The target is a dinitrogenase iron-molybdenum cofactor biosynthesis domain-containing protein from Methanocella.

Target sequence: MKICVPMKSTMVHNHFGKASEFMLLMVEESKVVSRETIKNPGREKGAVLELMPAHGVTHVISGGMGERVKGIMRERNIVVVTGALGSIDNAVERFLKGELKPVEAPCCGENLCGKK

Starting nanobody (VHH), numbered sequentially along the chain: DVQLVESGGGSVQAGGSLRLSCAASGKTLSNYIAGWFRQAPGKEREGVAAGNSLYRLTYYADSVKGRFTVSLDNAENTVYLQMNSLKPEDTALYYCAANGGSVGFGAFKKNPAYWGQGTQVTVSS

Folding the sequences together gives this model.
């Protein structure tokens, strides 16, 4: 699997699309085997969203993400985890251990997961 | 609410392969942690492999890493265990198990909420 994390220095960025850089983590057998940093191509619409499939991203871990962007990730079979905080390495390790709870993701049926 | 039915067990020689299947009914596995436990004669039951379909995560016991692959098929509502390079030490009764919702692998390994009846795997030397 390949995990994309929007960066704020060594920490998870609170806004996926506003991060200047992303960390891409290659994971094999539940272990991070490599890391690379890619730059956000800028604020042109759709540019950052095309980066995800182009780099083979399967998962995104972020502090926050807009609902339109979450919808596009879902259409592309990219798993999105929001509400992640702290250092990137810790957030990724907790996710791989299954210790991050699913953020209130849309259910397969509408409005089955509680409402806000 | 979830009923689990295992199949695919049997006898095989060391170095062989088997594929276990666990069909779920009652509720979909898409919101579940599902996986496999085993119990050899005279030993305590141990977690083997599990998957979280919501986040597409997998867990493996160290003894089976690189040899076993767990997968979930949401369309078939089925969890599979592909067992390769089988050893006599893998001989056990294999159980399918599941937990609902956002439960982490730690809680699943200790006491999953739903169990199948088990399927025997025998590996001869």
């Amino acid at each position: 699997m390949k995990i994309c994390v929007p960066m704020k220095s060594t920490m998870v960025h609170n806004h996926f699309g506003k991060a200047s850089e992303f960390m891409l983590l290659m994971v094999e057998e539940s272990k991070v085997v490599s890391r690379e940093t890619i730059k956000n191509p800028g604020r042109e619409k759709g540019a950052v969203l095309e980066l995800m499939p182009a780099h083979g991203v399967t998962h995104v871990i972020s502090g926050g993400m807009g609902e339109r962007v979450k919808g596009i990730m879902r259409e592309r079979n990219i798993v999105v985890v929001t509400g992640a905080l702290g250092s990137i390495d810790n957030a990724v390790e907790r996710f791989l251990k299954g210790e991050l709870k699913p953020v209130e993701a849309p259910c397969c049926g509408e409005n089955l997961c509680g409402k806000k | 609410d979830v009923q689990l039915v295992e199949s695919g067990g049997g006898s095989v020689q060391a170095g062989g392969s088997l594929r276990l299947s666990c069909a779920a009914s009652g509720k979909t596995l898409s919101n579940y942690i599902a996986g496999w436990f085993r119990q050899a004669p005279g030993k305590e039951r141990e977690g083997v492999a599990a998957g979280n379909s919501l986040y597409r995560l997998t867990y493996y016991a160290d003894s089976v890493k690189g040899r076993f692959t767990v997968s979930l098929d949401n369309a078939e509502n089925t969890v599979y265990l592909q067992m390769n390079s089988l050893k006599p030490e893998d001989t056990a009764l294999y159980y399918c198990a599941a937990n609902g919702g956002s439960v982490g692998f730690g809680a699943f390994k200790k006491n999953p909420a739903y169990w199948g009846q088990g399927t025997q795997v025998t590996v001869s030397s």

All structures and binding effects described here are computed predictions, and none has been measured.

If the predicted effect of L57V, in the binder's CDR2, had to be summed up in a word, it would be worse. Valine keeps the position hydrophobic but is shorter and branches closer to the backbone. Neither sequence settles into a reliable position on the target, so no contact explains the difference. The starting nanobody remains the template, the best design so far on which each variant is built.

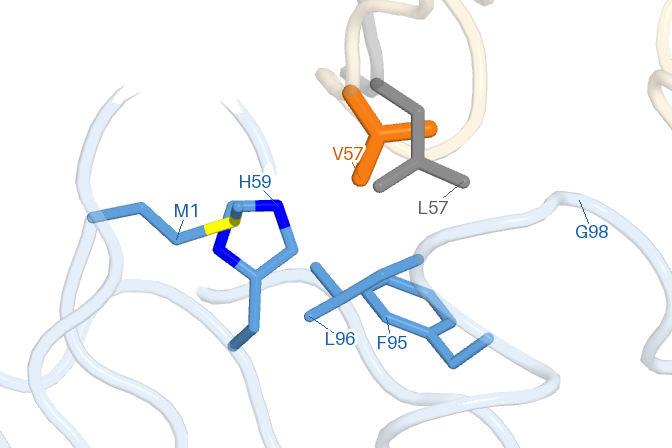
L57V near target M1, H59, F95, L96 and G98, with the old side chain in gray, the new one in orange and target residues in blue. Only one of the repeated predictions is pictured each time, with dashes for its possible hydrogen bonds; some don't hold up in repeat predictions, and the text doesn't count them.

For the R56S variant, also in CDR2, the computed verdict is an impaired binder. A long, positively charged side chain with several hydrogen-bond donors gives way to a short, neutral one. The binding mode is uncertain both before and after, so the decline cannot be traced to a particular interaction, and R56 stays.

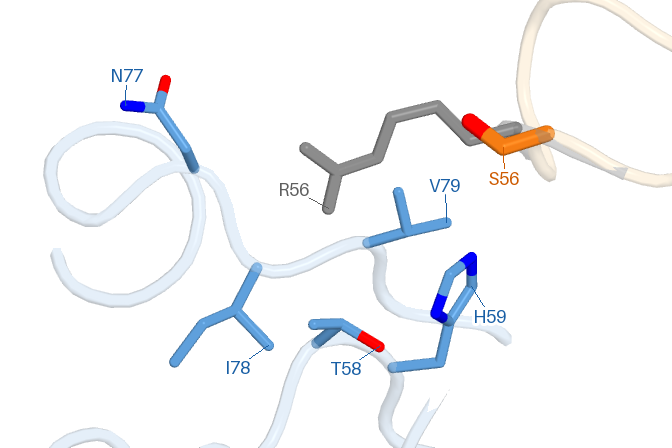
R56S with target T58, H59, N77, I78 and V79.

The binder with F105K, in CDR3, should bind the target less avidly than the template, according to the prediction. The substitution trades an aromatic ring for a flexible, charged chain. Again neither complex is well enough defined to give a structural reason, and F105 is retained.

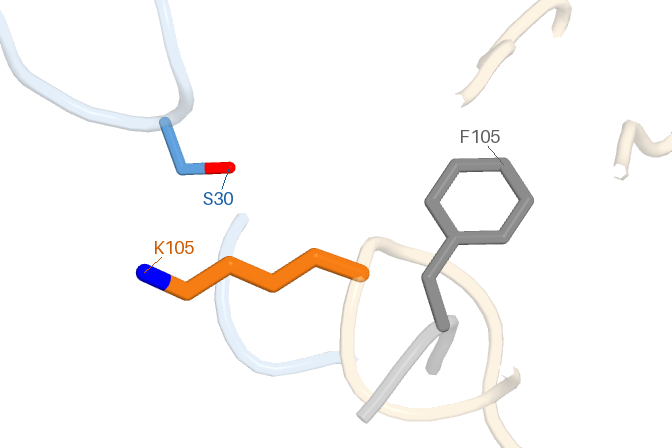
F105K with target S30, the old binder superimposed on the new pose.

In simulations of the complex, the S102F variant is predicted to bind far more favorably than the template. With serine at this CDR3 position the binder has no well-defined placement. With phenylalanine it acquires one, and the ring lies along the target loop formed by G98, E99, L100, K101 and P102. A broad, flat side chain can cover backbone and the nonpolar parts of several neighboring residues at once, which plausibly helps to fix the binder in place. S102F becomes the template.

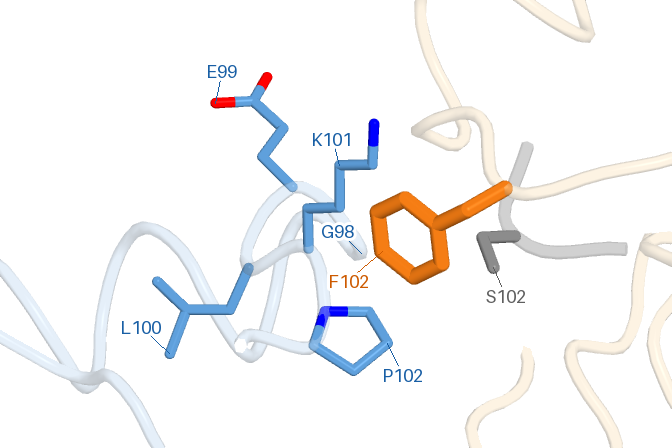
S102F with the target loop from G98 to P102.

In a word, the prediction for F102L is worse, and by a wide margin. The ring's contacts with target G98 through P102 give way to a complex with no dependable geometry. Leucine is also hydrophobic, but it is smaller and not planar, which suggests that nonpolar character alone is not enough at this position. F102 is kept.

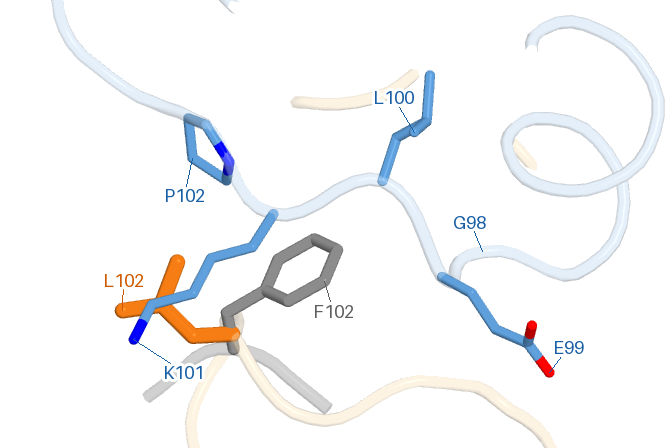
F102L with target G98 through P102, the variant superimposed on the earlier design's pose.

The modelled verdict on G104N, in CDR3, is an impaired binder. The glycine only grazes target K97, G98 and E99, whereas the asparagine rests against E99. That closer contact comes with changes elsewhere: binder F102 leaves target E99 and L100 and meets target A105, and binder L54 loses target P102. A side chain here probably shifts the loop enough to cost more than it adds, so G104 stays.

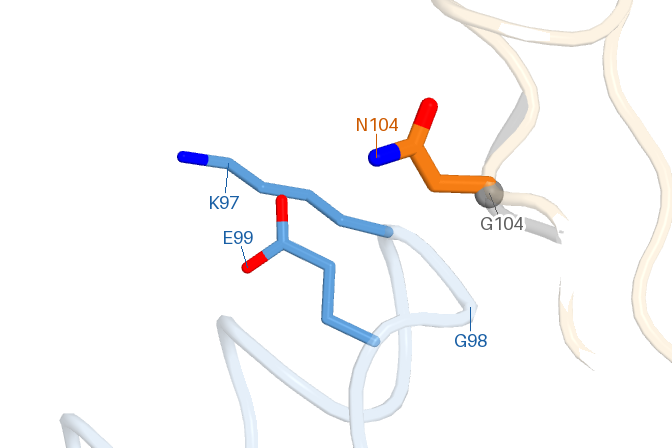
G104N with target K97, G98 and E99, the old binder superimposed on the new pose.

The binder with F105D is expected to bind far less avidly than the template. Binder F105 sits against target K97 and G98, and its backbone forms a hydrogen bond with the backbone of K97. With aspartate, the binder can no longer be placed reliably. An acid might seem a good partner for a lysine, but this result and the earlier F105K suggest that the position favors a large nonpolar surface over a charge of either sign. The template is unchanged.

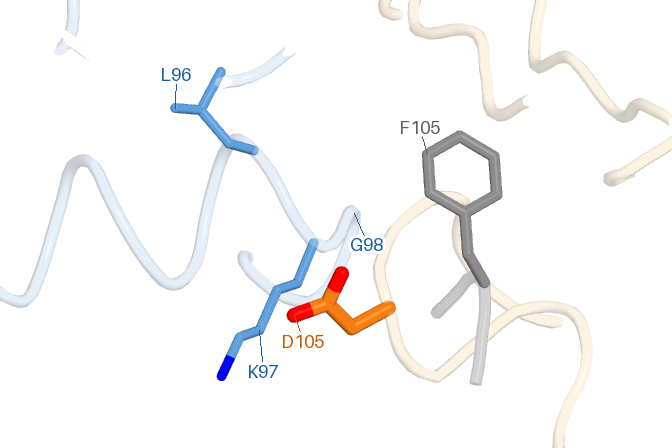
F105D with target L96, K97 and G98, the variant superimposed on the earlier design's pose.

In the modelled complex, the F102D variant binds less favorably than the template. Where the ring covers target G98 through P102, the aspartate merely brushes K101. Binder F105 also loses both its backbone hydrogen bond and its packing with target K97, so F102 appears to support its neighbors in the loop. The contacts do not show why aspartate costs less than leucine, although attraction to target K101 is one possibility. The substitution is not adopted.

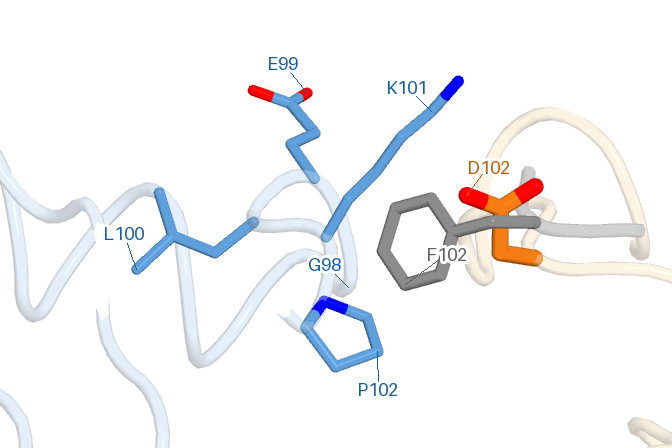
F102D with target G98, E99, L100, K101 and P102.

A short summary of the prediction for L57M is much worse. In the template, binder L57 leans on F95, an aromatic residue in a target helix, and with methionine the complex loses its defined arrangement. Methionine is longer and more flexible than leucine, while the valine tried earlier is shorter. Both fare worse, which points to a need for leucine's particular shape, though the valine was tested before any binding mode was clear. L57 stays.

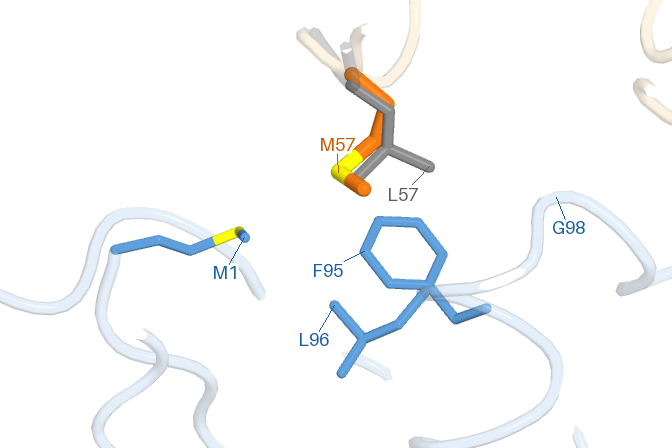
L57M with target M1, F95, L96 and G98.

For the Y55S variant, in CDR2, the predicted verdict is a severely impaired binder. The tyrosine ring nestles against target V79, V81, F95 and P102, its hydroxyl hydrogen-bonds to the backbone of target L100, and its own backbone bonds to target H59. The serine variant has no reliable placement. Serine keeps a hydroxyl, but presumably can neither cover this hydrophobic patch nor reach L100. Y55 is retained.

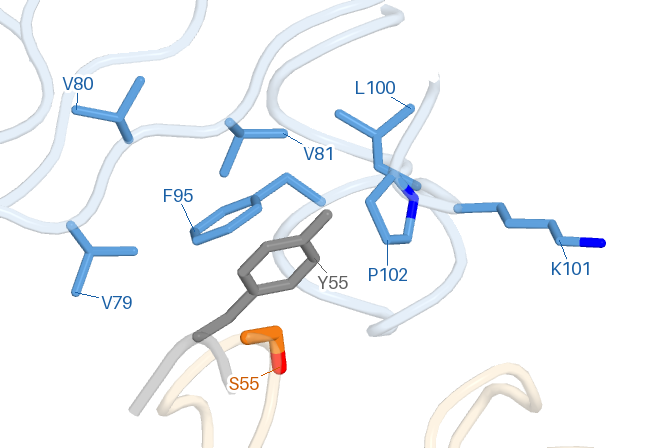
Y55S with target V79, V81, F95, L100 and P102, the variant superimposed on the earlier design's pose.

The binder with F102T is predicted to bind far less avidly than the template. The packing along target G98 through P102 is lost, and no clear binding mode replaces it. Threonine is short and branched near the backbone, so it probably offers too little surface to stand in for the ring. The template keeps F102.

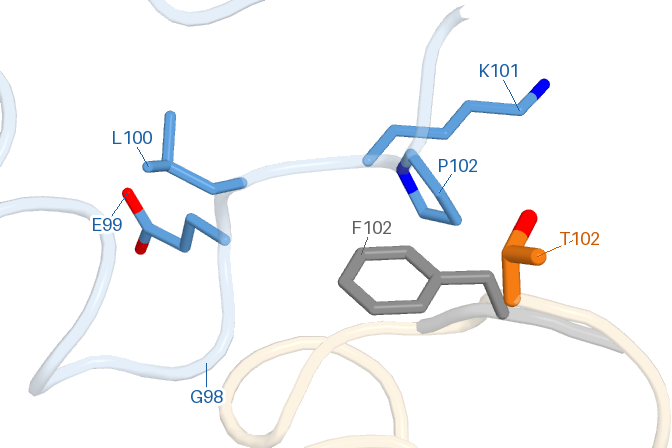
F102T with target G98 through P102, the variant superimposed on the earlier design's pose.

In simulations, the N52I variant is predicted to bind more favorably than the template. The asparagine, in CDR2, makes no persistent contact with the target, whereas isoleucine settles against target G98. Glycine leaves the backbone exposed, so a nonpolar side chain can approach closely. Binder G104 also gains a backbone-to-backbone hydrogen bond with G98, while binder L54 loses target P102 and binder Y55 loses target V79. The tighter fit around G98 seems to outweigh these losses, and N52I is carried into the template.

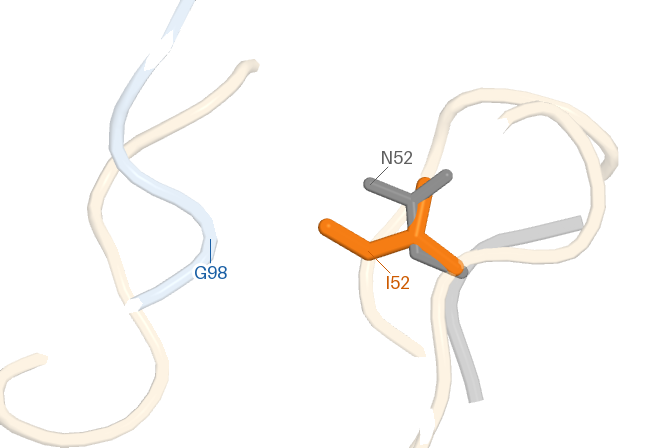
N52I with target G98.

Summed up briefly, Y55M is predicted to be much worse. In the current template the tyrosine contacts target V81, F95 and P102 and keeps its hydrogen bonds to H59 and the L100 backbone. With methionine the binder's position becomes uncertain. Methionine supplies hydrophobic bulk without a ring or hydroxyl, and serine supplied a hydroxyl without bulk, so the site seems to need more than either property alone. Y55 stays.

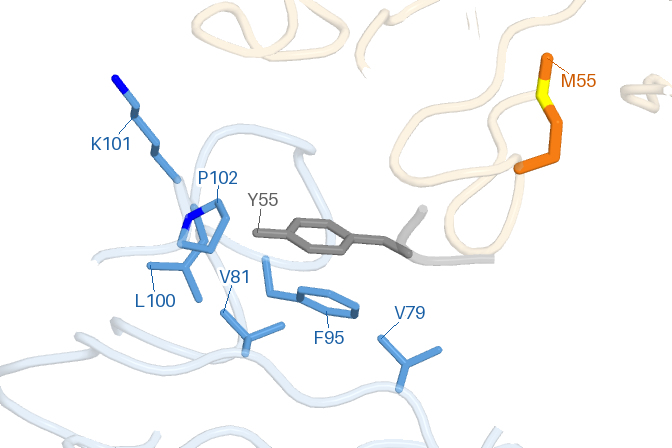
Y55M with target V79, V81, F95, L100, K101 and P102, the variant superimposed on the earlier design's pose.

The computed verdict on G106E, in CDR3, is an improved binder. Neither glycine nor glutamate makes lasting contact with the target, and the only change noted elsewhere is that binder F102 no longer rests on target E99. The contacts therefore do not explain the gain. Replacing glycine may stiffen the loop, or the negative charge may suit the target's lysines at a distance, but both ideas are conjecture. G106E joins the template.

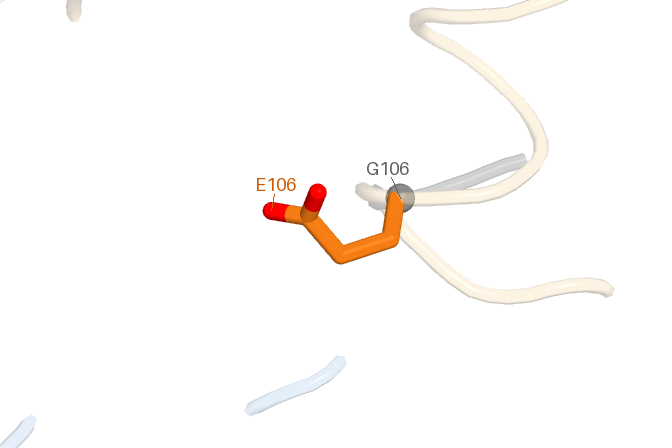
G106E, with no target residue near enough to be shown.

The binder with F102S, which restores the starting residue, is expected to bind less avidly than the template. Phenylalanine now contacts target L100, K101 and P102, whereas serine contacts E99, L100 and K101. Besides the loss of target P102, the hydrogen bond from binder Y55 to the L100 backbone disappears. Unlike the starting nanobody, this serine variant keeps a defined binding mode, which suggests that I52 and E106, singly or together, help to hold it. The ring is still preferred and is kept.

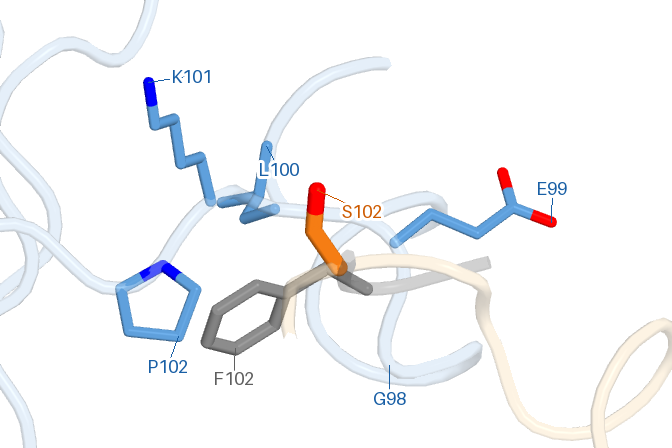
F102S with target G98, E99, L100, K101 and P102.

In the computed complex, the V103L variant binds less favorably than the template. Both side chains at this CDR3 position only skim target G98 and E99, so the larger one gains nothing and the contacts leave the decline unexplained. Valine's branching may help shape the backbone between binder F102 and G104. V103 stays.

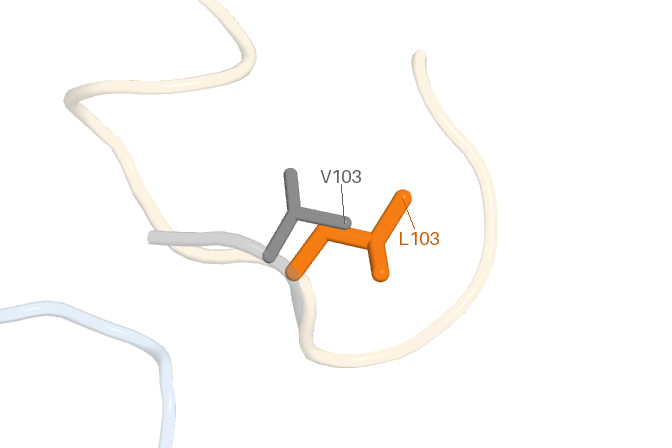
V103L, with no target residue near enough to be shown.

In one word, the prediction for V103G is worse. The valine's light touch on target G98 and E99 shrinks to E99 alone. Binder F102 also loses target L100, and binder G104 loses its backbone hydrogen bond with target G98. Together with the leucine result, this suggests that valine matters mainly by holding its neighbors in position, which a flexible glycine would do poorly. The template is unchanged.

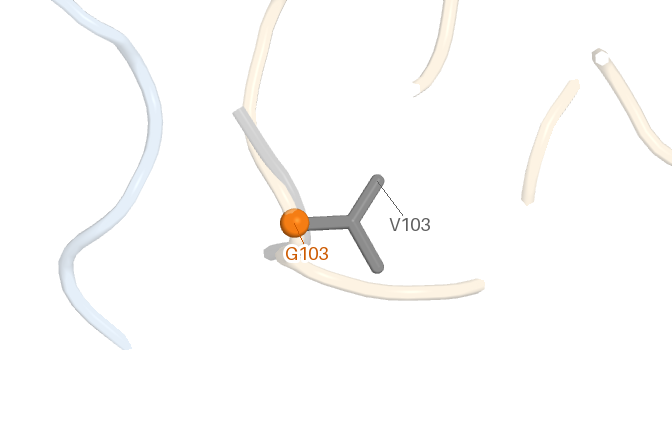
V103G, with no target residue near enough to be shown.

For the A113D variant, the predicted verdict is an essentially equivalent binder. Neither residue at this late CDR3 position engages the target in any sustained way, which is consistent with an added charge making little difference. The substitution is not carried forward.

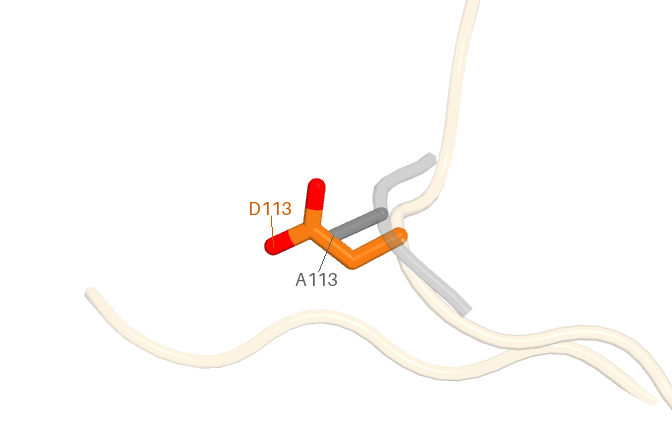
A113D, with no target residue near enough to be shown.

The best design overall combines N52I, S102F and G106E. It is predicted to bind far better than the starting nanobody, and its modelled interface is well defined.

Final sequence: DVQLVESGGGSVQAGGSLRLSCAASGKTLSNYIAGWFRQAPGKEREGVAAGISLYRLTYYADSVKGRFTVSLDNAENTVYLQMNSLKPEDTALYYCAANGGFVGFEAFKKNPAYWGQGTQVTVSS

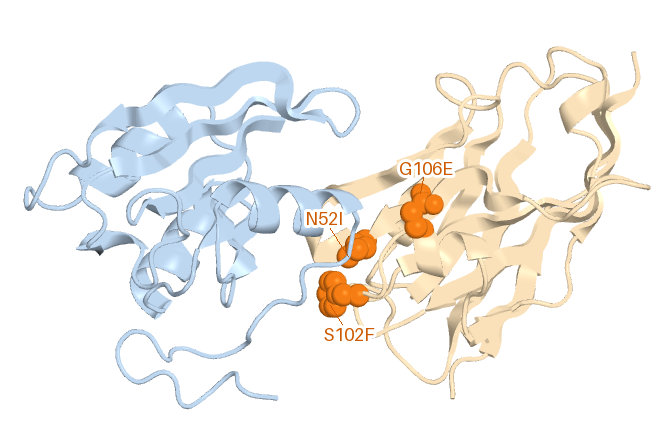
The whole final complex, with the target in pale blue, the binder in pale orange and side chains that differ from the start as orange spheres.

The predictions favor a binder that covers the target's hydrophobic patch around V81 and F95 and follows the adjoining stretch from K97 to P102 with nonpolar packing and hydrogen bonds to the backbone. In CDR2, they favor tyrosine at position 55, where the ring meets target V81, F95 and P102, the hydroxyl reaches the L100 backbone and the main chain bonds to H59. Leucine at 57 fits against target F95 and L96, and isoleucine at 52 covers target G98. Arginine at 56 hydrogen-bonds to both the side chain and backbone of target N77 and lies against N77 and V79, although its only replacement was tested before the binding mode was defined.

In CDR3, the predictions favor phenylalanine at 102, against target L100, K101 and P102, and at 105, against target K97 and G98. Between these rings, valine at 103 and glycine at 104 appear to preserve a loop shape that lets the backbones of binder G104 and F105 bond to those of target G98 and K97, respectively. Glutamate is preferred to glycine at 106 for reasons the contacts do not reveal, and position 113 tolerates alanine or aspartate.

The predictions disfavor replacing the aromatic residues at binder positions 55, 102 and 105 with the smaller, more flexible or charged side chains tried here, even where a target lysine lies close by. They also disfavor asparagine at 104 and seemingly conservative exchanges at 57 and 103, where side-chain shape appears to matter beyond hydrophobicity alone.